The target is ubiquinone biosynthesis O-methyltransferase: MENTTRKQHWENIYQTKELSEVSWYQPTPTTSLEFFKQFNIPTNAMIIDIGGGDSFLADHLLALGYSDITVLDISEAALEKAKKRLGNKAAKIKWIVADAANFNPTEQYDFWHDRAAFHFLTQEEEIKNYINTISKTVKPNGIVVIGTFSENGPKKCSGIEIKQYNETSLTNLLKDNFEKINCITVDHKTPFDTIQNFIFCSFRKK

The starting design is a 70-residue minibinder: SPALQFVIDEMTEDIEHEIESLENAAKKIQEAIKNGGDIKEIIKMIKRYIEMSKRLARAKKKLIKKLKQQ

Here is the predicted structure of the unmutated complex.
């Protein structure tokens, strides 16, 4: 699966679509925010949000006083929409245009967050690269939260296939360098009254 | 318009998933009845199936509304 095809897909979506019309629209990312509370993440923690382009997580984290936020997305258009929405506050965020499966960070992080970006990596090499990056980039005792469609969720999103996960399959990917803390399932209600079932698993770097 | 078509395609995609989920729920109910499962759990499964069916009907009505906007 080619990085260029995925990039072109997301660029087209964000250049042509209204955020409130997409199935992943979530103005208040309650589940994601609860992990920051649950783990007592200090406001000076180094946070990276993978695939966080036009998500509202960064907006809420800034309002809560977090000062070291990085947002990564494969789509430049997605990041430009978020910058426009944030206005002057966008200068407080580090923005990275990159493919998460081919990303070479120059910093290390206390908190790695991914909601609905990882599951678009359907090729074993892409998945391996992503997991290797987490292992090298997350600080000792750092937190990883990954949210994907569960086995009870959709098999596609935005017209392209995703890879579903369960507790065992997510845990097995990270077990070499991480200890599983917990997995939960959560229903996301789309703007169309459909339900997308998610699994979120949290891990601590050994 | 291309924006309207994208929304219609996403709605169709999600509705197809909901139909599959209903079919799977029906199979699980039939299996539980055949195997003599706990009656209280079977009733709970049926109530969830009914809720899923009502939600799917609402999603289909929203799709019809979007199609009329074309």
């Amino acid at each position: 699966m080619e990085n260029t095809t995925r990039k072109q897909h997301w660029e087209n979506i964000y250049q042509t679509k209204e955020l409130s019309e997409v199935s992943w629209y979530q103005p208040t990312p309650t589940t994601s925010l609860e992990f920051f509370k649950q783990f007592n993440i200090p406001t000076n923690a180094m946070i990276i949000d993978i695939g966080g382009g036009d998500s509202f997580l960064a907006d809420h984290l800034l309002a809560l006083g977090y000062s070291d936020i990085t947002v990564l997305d494969i789509s430049e258009a997605a990041l430009e929409k978020a910058k426009k929405r944030l206005g002057n506050k966008a200068a407080k965020i580090k923005w990275i245009v990159a493919d998460a499966a081919n990303f070479n960070p120059t910093e290390q992080y206390d908190f790695w967050h991914d909601r609905a970006a990882f599951h678009f990596l359907t090729q074993e090499e892409e998945i391996k690269n992503y997991i290797n990056t987490i292992s090298k980039t997350v600080k000792p005792n750092g937190i990883v939260v990954i949210g994907t469609f569960s086995e009870n969720g959709p098999k596609k999103c935005s017209g392209i296939e995703i890879k579903q996960y369960n507790e065992t399959s997510l845990t097995n990917l990270l077990k070499d360098n991480f200890e599983k803390i917990n997995c939960i399932t959560v229903d996301h209600k789309t703007p169309f009254d459909t339900i997308q079932n998610f699994i979120f698993c949290s891990f601590r770097k050994k | 318009s291309p924006a309207l078509q994208f929304v219609i395609d996403e709605m169709t995609e999600d509705i197809e998933h909901e139909i599959e989920s209903l079919e799977n729920a029906a199979k699980k109910i039939q299996e539980a009845i055949k195997n003599g499962g706990d009656i209280k759990e079977i009733i709970k499964m049926i109530k969830r199936y009914i809720e899923m069916s009502k939600r799917l009907a609402r999603a289909k009505k929203k799709l019809i509304k979007k199609l009329k906007q074309q």

The site consists mostly of target loops, around K17 to S23, N152 to G159 and F192, together with helical I13 and a strand from D193 to I195. The binder lays its first helix across this surface, while its second helix reaches target F192, D193 and I195. All structures and effects here are computed predictions, with no laboratory measurement behind them.

Problem: In the binder's first helix, what is the effect of I to L at position 15?

Solution: Predicted affinity is about the same, so the starting design remains the reference, the best design so far. Binder I15 only grazes target T194, and leucine makes no lasting contact, so there seems little to gain or lose.

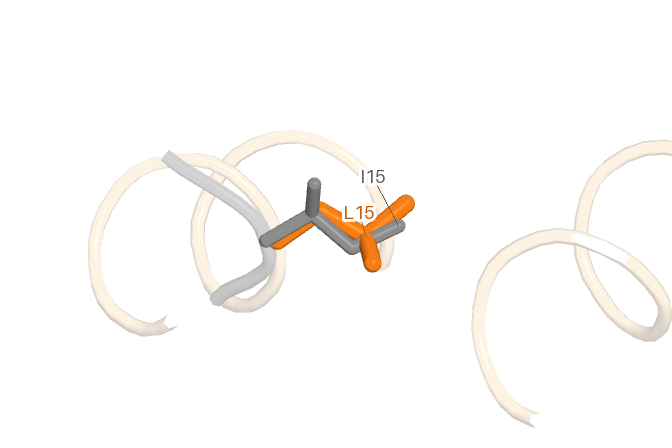
I to L at position 15 is shown with the old side chain gray and the new one orange; target residues, blue in close-ups, are too distant to appear. Dashes in these pictures mark polar contacts in a single prediction; the text counts only contacts that most of the models share.

Problem: What follows from F to M at position 6, E to R at position 18 and E to S at position 20, all in the first helix?

Solution: This variant is expected to reduce affinity greatly. In the reference, binder F6 rests against target I13 and K17, binder E18 hydrogen-bonds to the backbone of target I195, and binder E20 forms a salt bridge with target K155. The variant cannot be placed reliably. Removing both carboxylates may contribute, but no change is isolated.

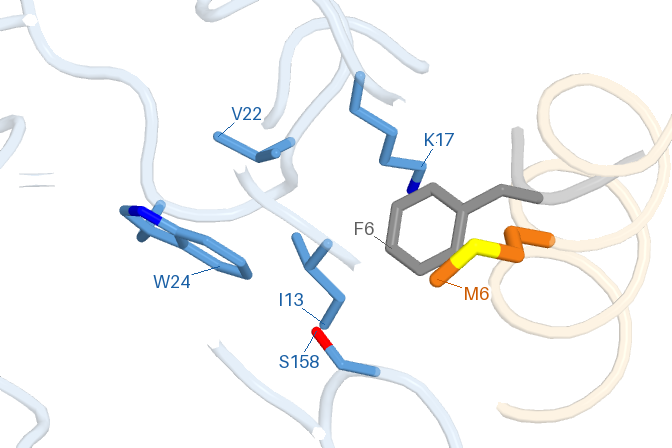
F to M at position 6 is shown with target I13, K17, V22, W24 and S158.

Problem: How does the first helix take F to W at position 6, E to K at position 10 and M to V at position 11?

Solution: Reduced affinity is expected. Binder E10 originally hydrogen-bonds to target S23 and, like binder M11, touches target F192. The variant's position is uncertain, so the larger ring, the reversed charge and valine's poor fit to helices all remain possible causes.

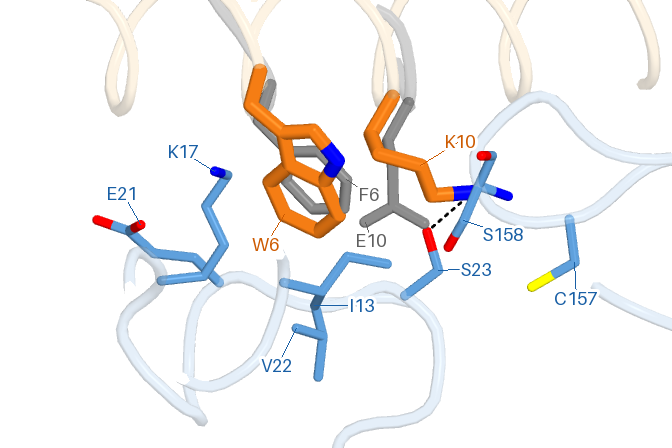
F to W at position 6 and E to K at position 10 appear with target residues including I13, K17 and S23.

Problem: What does V to L at position 7 do in the first helix?

Solution: It is expected to leave affinity essentially unchanged. Valine touches target E21, whereas the longer leucine meets target F192, apparently an even trade. The reference keeps valine.

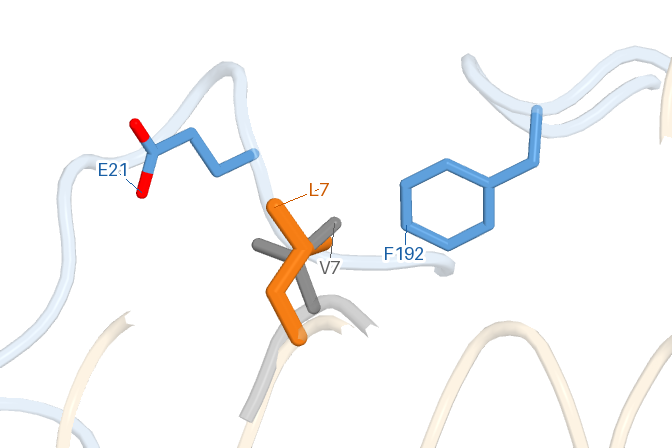
V to L at position 7 is shown with target E21 and F192.

Problem: A variant pairs F to S at position 6 with E to V at position 13, also in the first helix. How does it fare?

Solution: The pair is expected to reduce affinity. Binder E13 normally hydrogen-bonds to the backbone of target S158 and G159, which valine's side chain cannot do, and serine gives up the nonpolar bulk of binder F6. Either loss could matter, and the new contacts are unresolved.

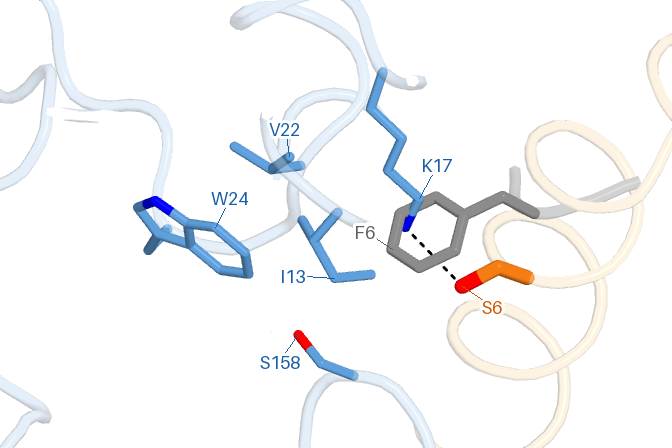
F to S at position 6 is shown with target I13, K17, V22, W24 and S158.

Problem: What about F to Y at position 6 alone?

Solution: This change is expected to reduce affinity. Phenylalanine lies against target I13 and K17, but with tyrosine no dependable binding arrangement emerges. Since only a hydroxyl is added, this spot may disfavor a polar tip or extra length.

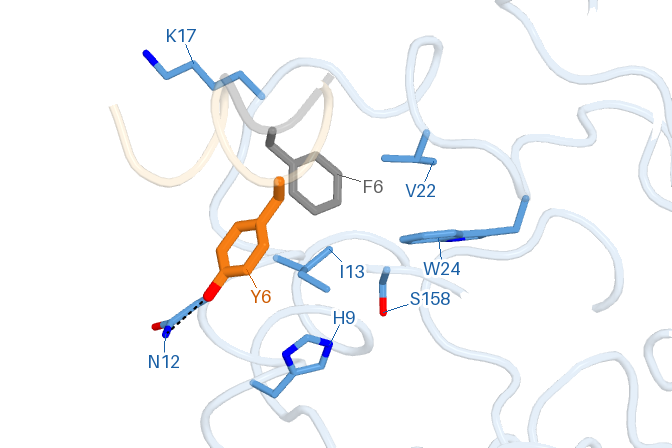
F to Y at position 6 appears with target residues including H9, N12, I13 and K17.

Problem: What comes of D to Y at position 14 with S to Y at position 21, both in the first helix?

Solution: Expected affinity hardly moves, and the reference stands. Binder D14 hydrogen-bonds to target T194. Its replacement touches target S23, P154, F192 and T194 and hydrogen-bonds to Q196 and the K156 backbone. Binder Y21 meets target N152. However, binder E13 loses its bond to target S158, which may help offset these gains.

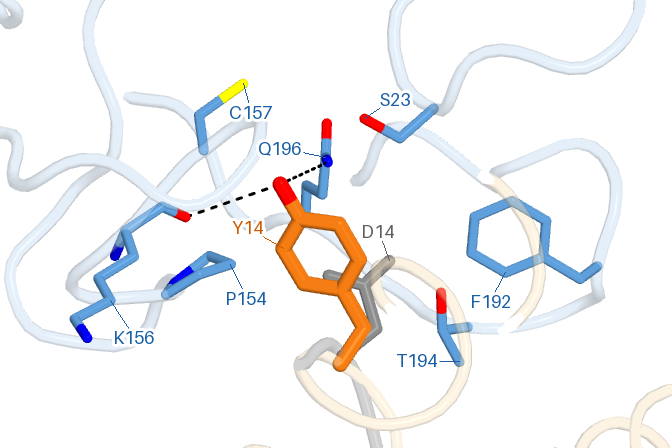
D to Y at position 14 appears with target residues including P154, K156, F192, T194 and Q196.

Problem: How do M to V at position 11 and E to Y at position 20 compare with the reference?

Solution: Together they are expected to reduce affinity. Valine is shorter than the methionine that reaches target F192, and tyrosine lacks the charge to pair with target K155. Both explanations are tentative, as the variant has no trustworthy placement.

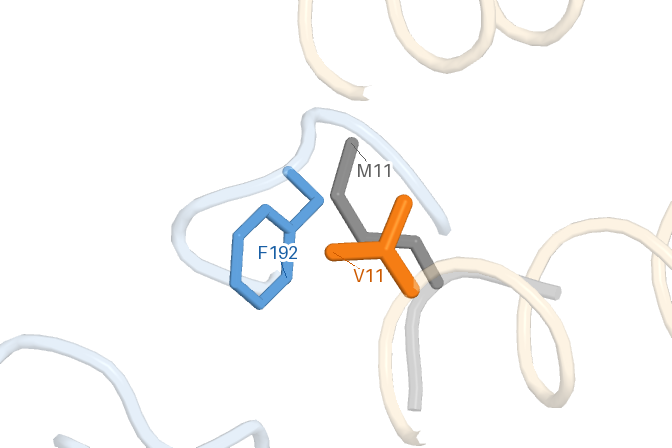
M to V at position 11 is shown with target F192.

Problem: What happens with V to T at position 7 and D to A at position 14?

Solution: This variant is expected to enhance affinity greatly and becomes the reference. Binder T7 trades contact with target E21 for a hydrogen bond to target K17. Binder A14 still touches target T194 but loses the hydrogen bond. Alanine favors helices and may avoid the cost of burying a charge, though neither change can be credited alone.

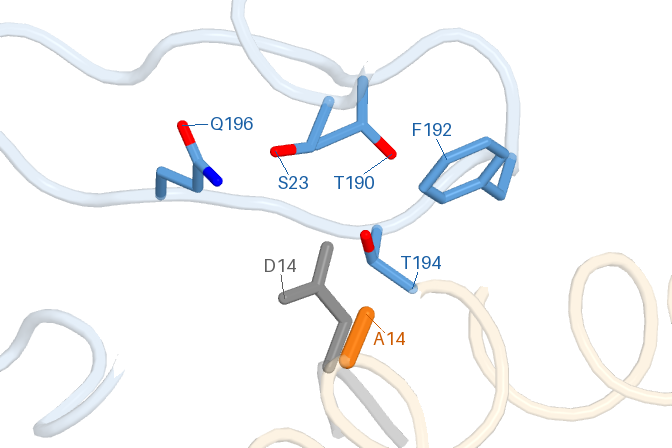
D to A at position 14 is shown with target S23, T190, F192, T194 and Q196.

Problem: With binder T7 and A14 in place, what does E to L at position 10 do?

Solution: Enhanced affinity is expected, and leucine joins the reference. Glutamate's hydrogen bonds to target S23 give way to packing against target V22, W24 and S158, while contact with F192 persists. This largely nonpolar patch probably suits a hydrocarbon better than a carboxylate.

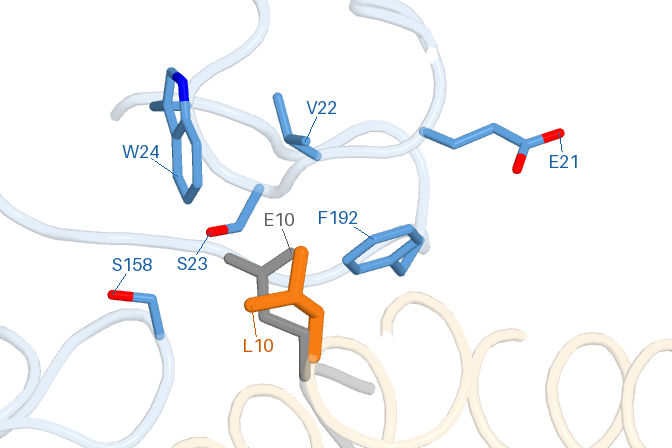
E to L at position 10 appears with target residues including V22, W24, S158 and F192.

Problem: In the first helix, what is the effect of E to A at position 16?

Solution: The change is expected to reduce affinity. Binder E16 forms a salt bridge with target K156 in the current reference, while alanine has no stable partner. The charge pair appears to be useful.

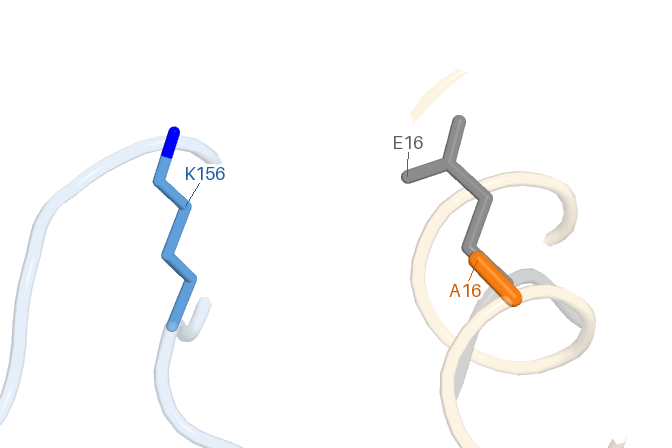
E to A at position 16 is shown with target K156.

Problem: How does E to Q at position 13 fare?

Solution: A large reduction in affinity is expected. Glutamine hydrogen-bonds to the backbone of target K156 instead of S158 and G159. Binder L10 also loses target V22 and W24, and binder K66 loses its salt bridge to target E21. A carboxylate is well suited to backbone NH groups, so this one may anchor the whole helix.

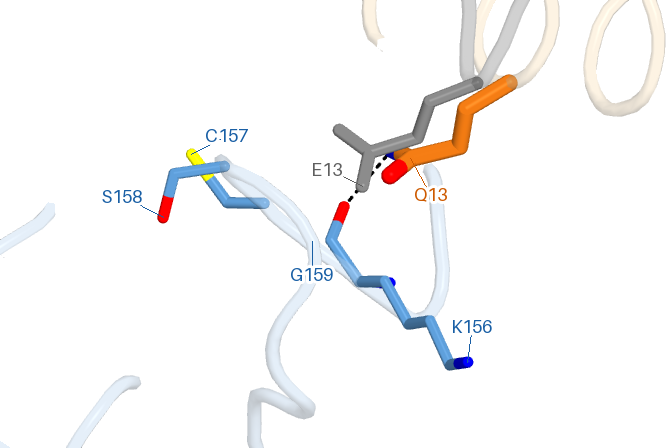
E to Q at position 13 is shown with target K156, C157, S158 and G159.

Problem: What results from E to R at position 16, E to D at position 20 and, in the second helix, K to R at position 62?

Solution: The combination is expected to reduce affinity sharply. The salt bridges to target K156 and K155 vanish, plausibly because arginine has the opposite charge and aspartate is too short. Binder R62 keeps the bridge to target D193 but loses the bond to the target P191 backbone. A new bridge from binder R58 to target D193 evidently cannot compensate.

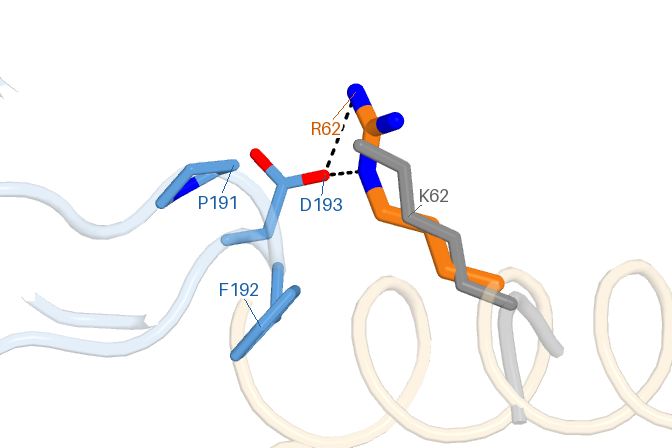
K to R at position 62 is shown with target P191, F192 and D193.

Problem: What results from F to I at position 6, M to Q at position 11 and, in the second helix, K to L at position 60?

Solution: These changes are expected to enhance affinity, and all enter the reference. Binder position 6 shifts from target I13 to T16 and L19, and binder A3 also gains target L19. Binder Q11 keeps the contact with target F192, while position 60 has no persistent target contact before or after. Repacking near the helix's start may explain the gain, but no change is isolated.

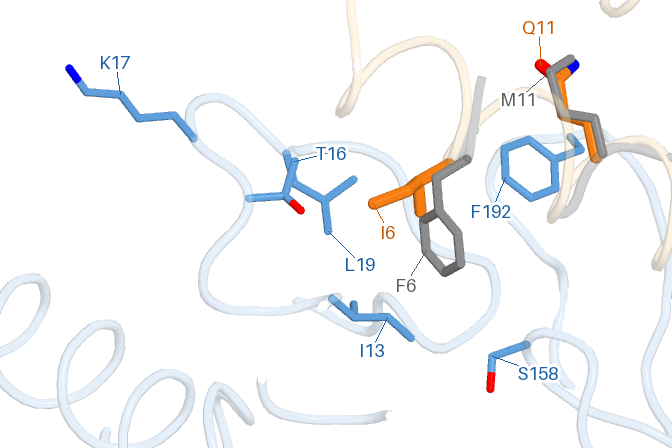
F to I at position 6 and M to Q at position 11 appear with target residues including I13, T16, L19 and F192.

Problem: What happens with E to N at position 13 and, in the second helix, A to Y at position 59?

Solution: This variant is expected to reduce affinity greatly. Asparagine lacks the charge and reach with which binder E13 grips target S158 and G159. Binder A59 just brushes target F192 to T194, where tyrosine might crowd the interface. Without a reliable placement, both remain conjectures.

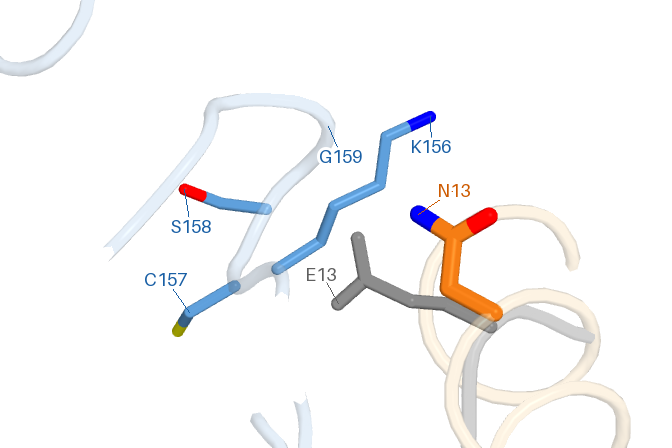
E to N at position 13, with the variant overlaid on the reference pose, is shown with target K156, C157, S158 and G159.

The best design overall carries I6, T7, L10, Q11, A14 and L60, and is expected to enhance affinity greatly over the start: SPALQITIDLQTEAIEHEIESLENAAKKIQEAIKNGGDIKEIIKMIKRYIEMSKRLARALKKLIKKLKQQ

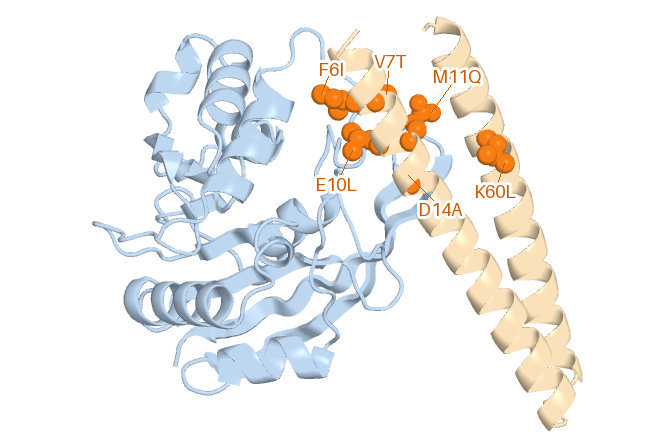
The final complex shows the target in pale blue and the binder in pale orange, with side chains that differ from the start as orange spheres.

Against this target, the predictions favor a helix that combines acidic anchors with nonpolar packing. Glutamate at binder position 13 holds the backbone of target S158 and G159, and glutamates at 16 and 20 suit target K156 and K155. Leucine at binder position 10 fits among target V22, W24 and F192. Binder I6, T7, Q11 and a small A14 are favored as parts of combinations, while binder E18, R55 and K62 cover the target's F192 to I195 stretch.

The predictions argue against tyrosine at binder position 6, against removing the acids that face the target's lysines, and especially against replacing binder E13, even with glutamine.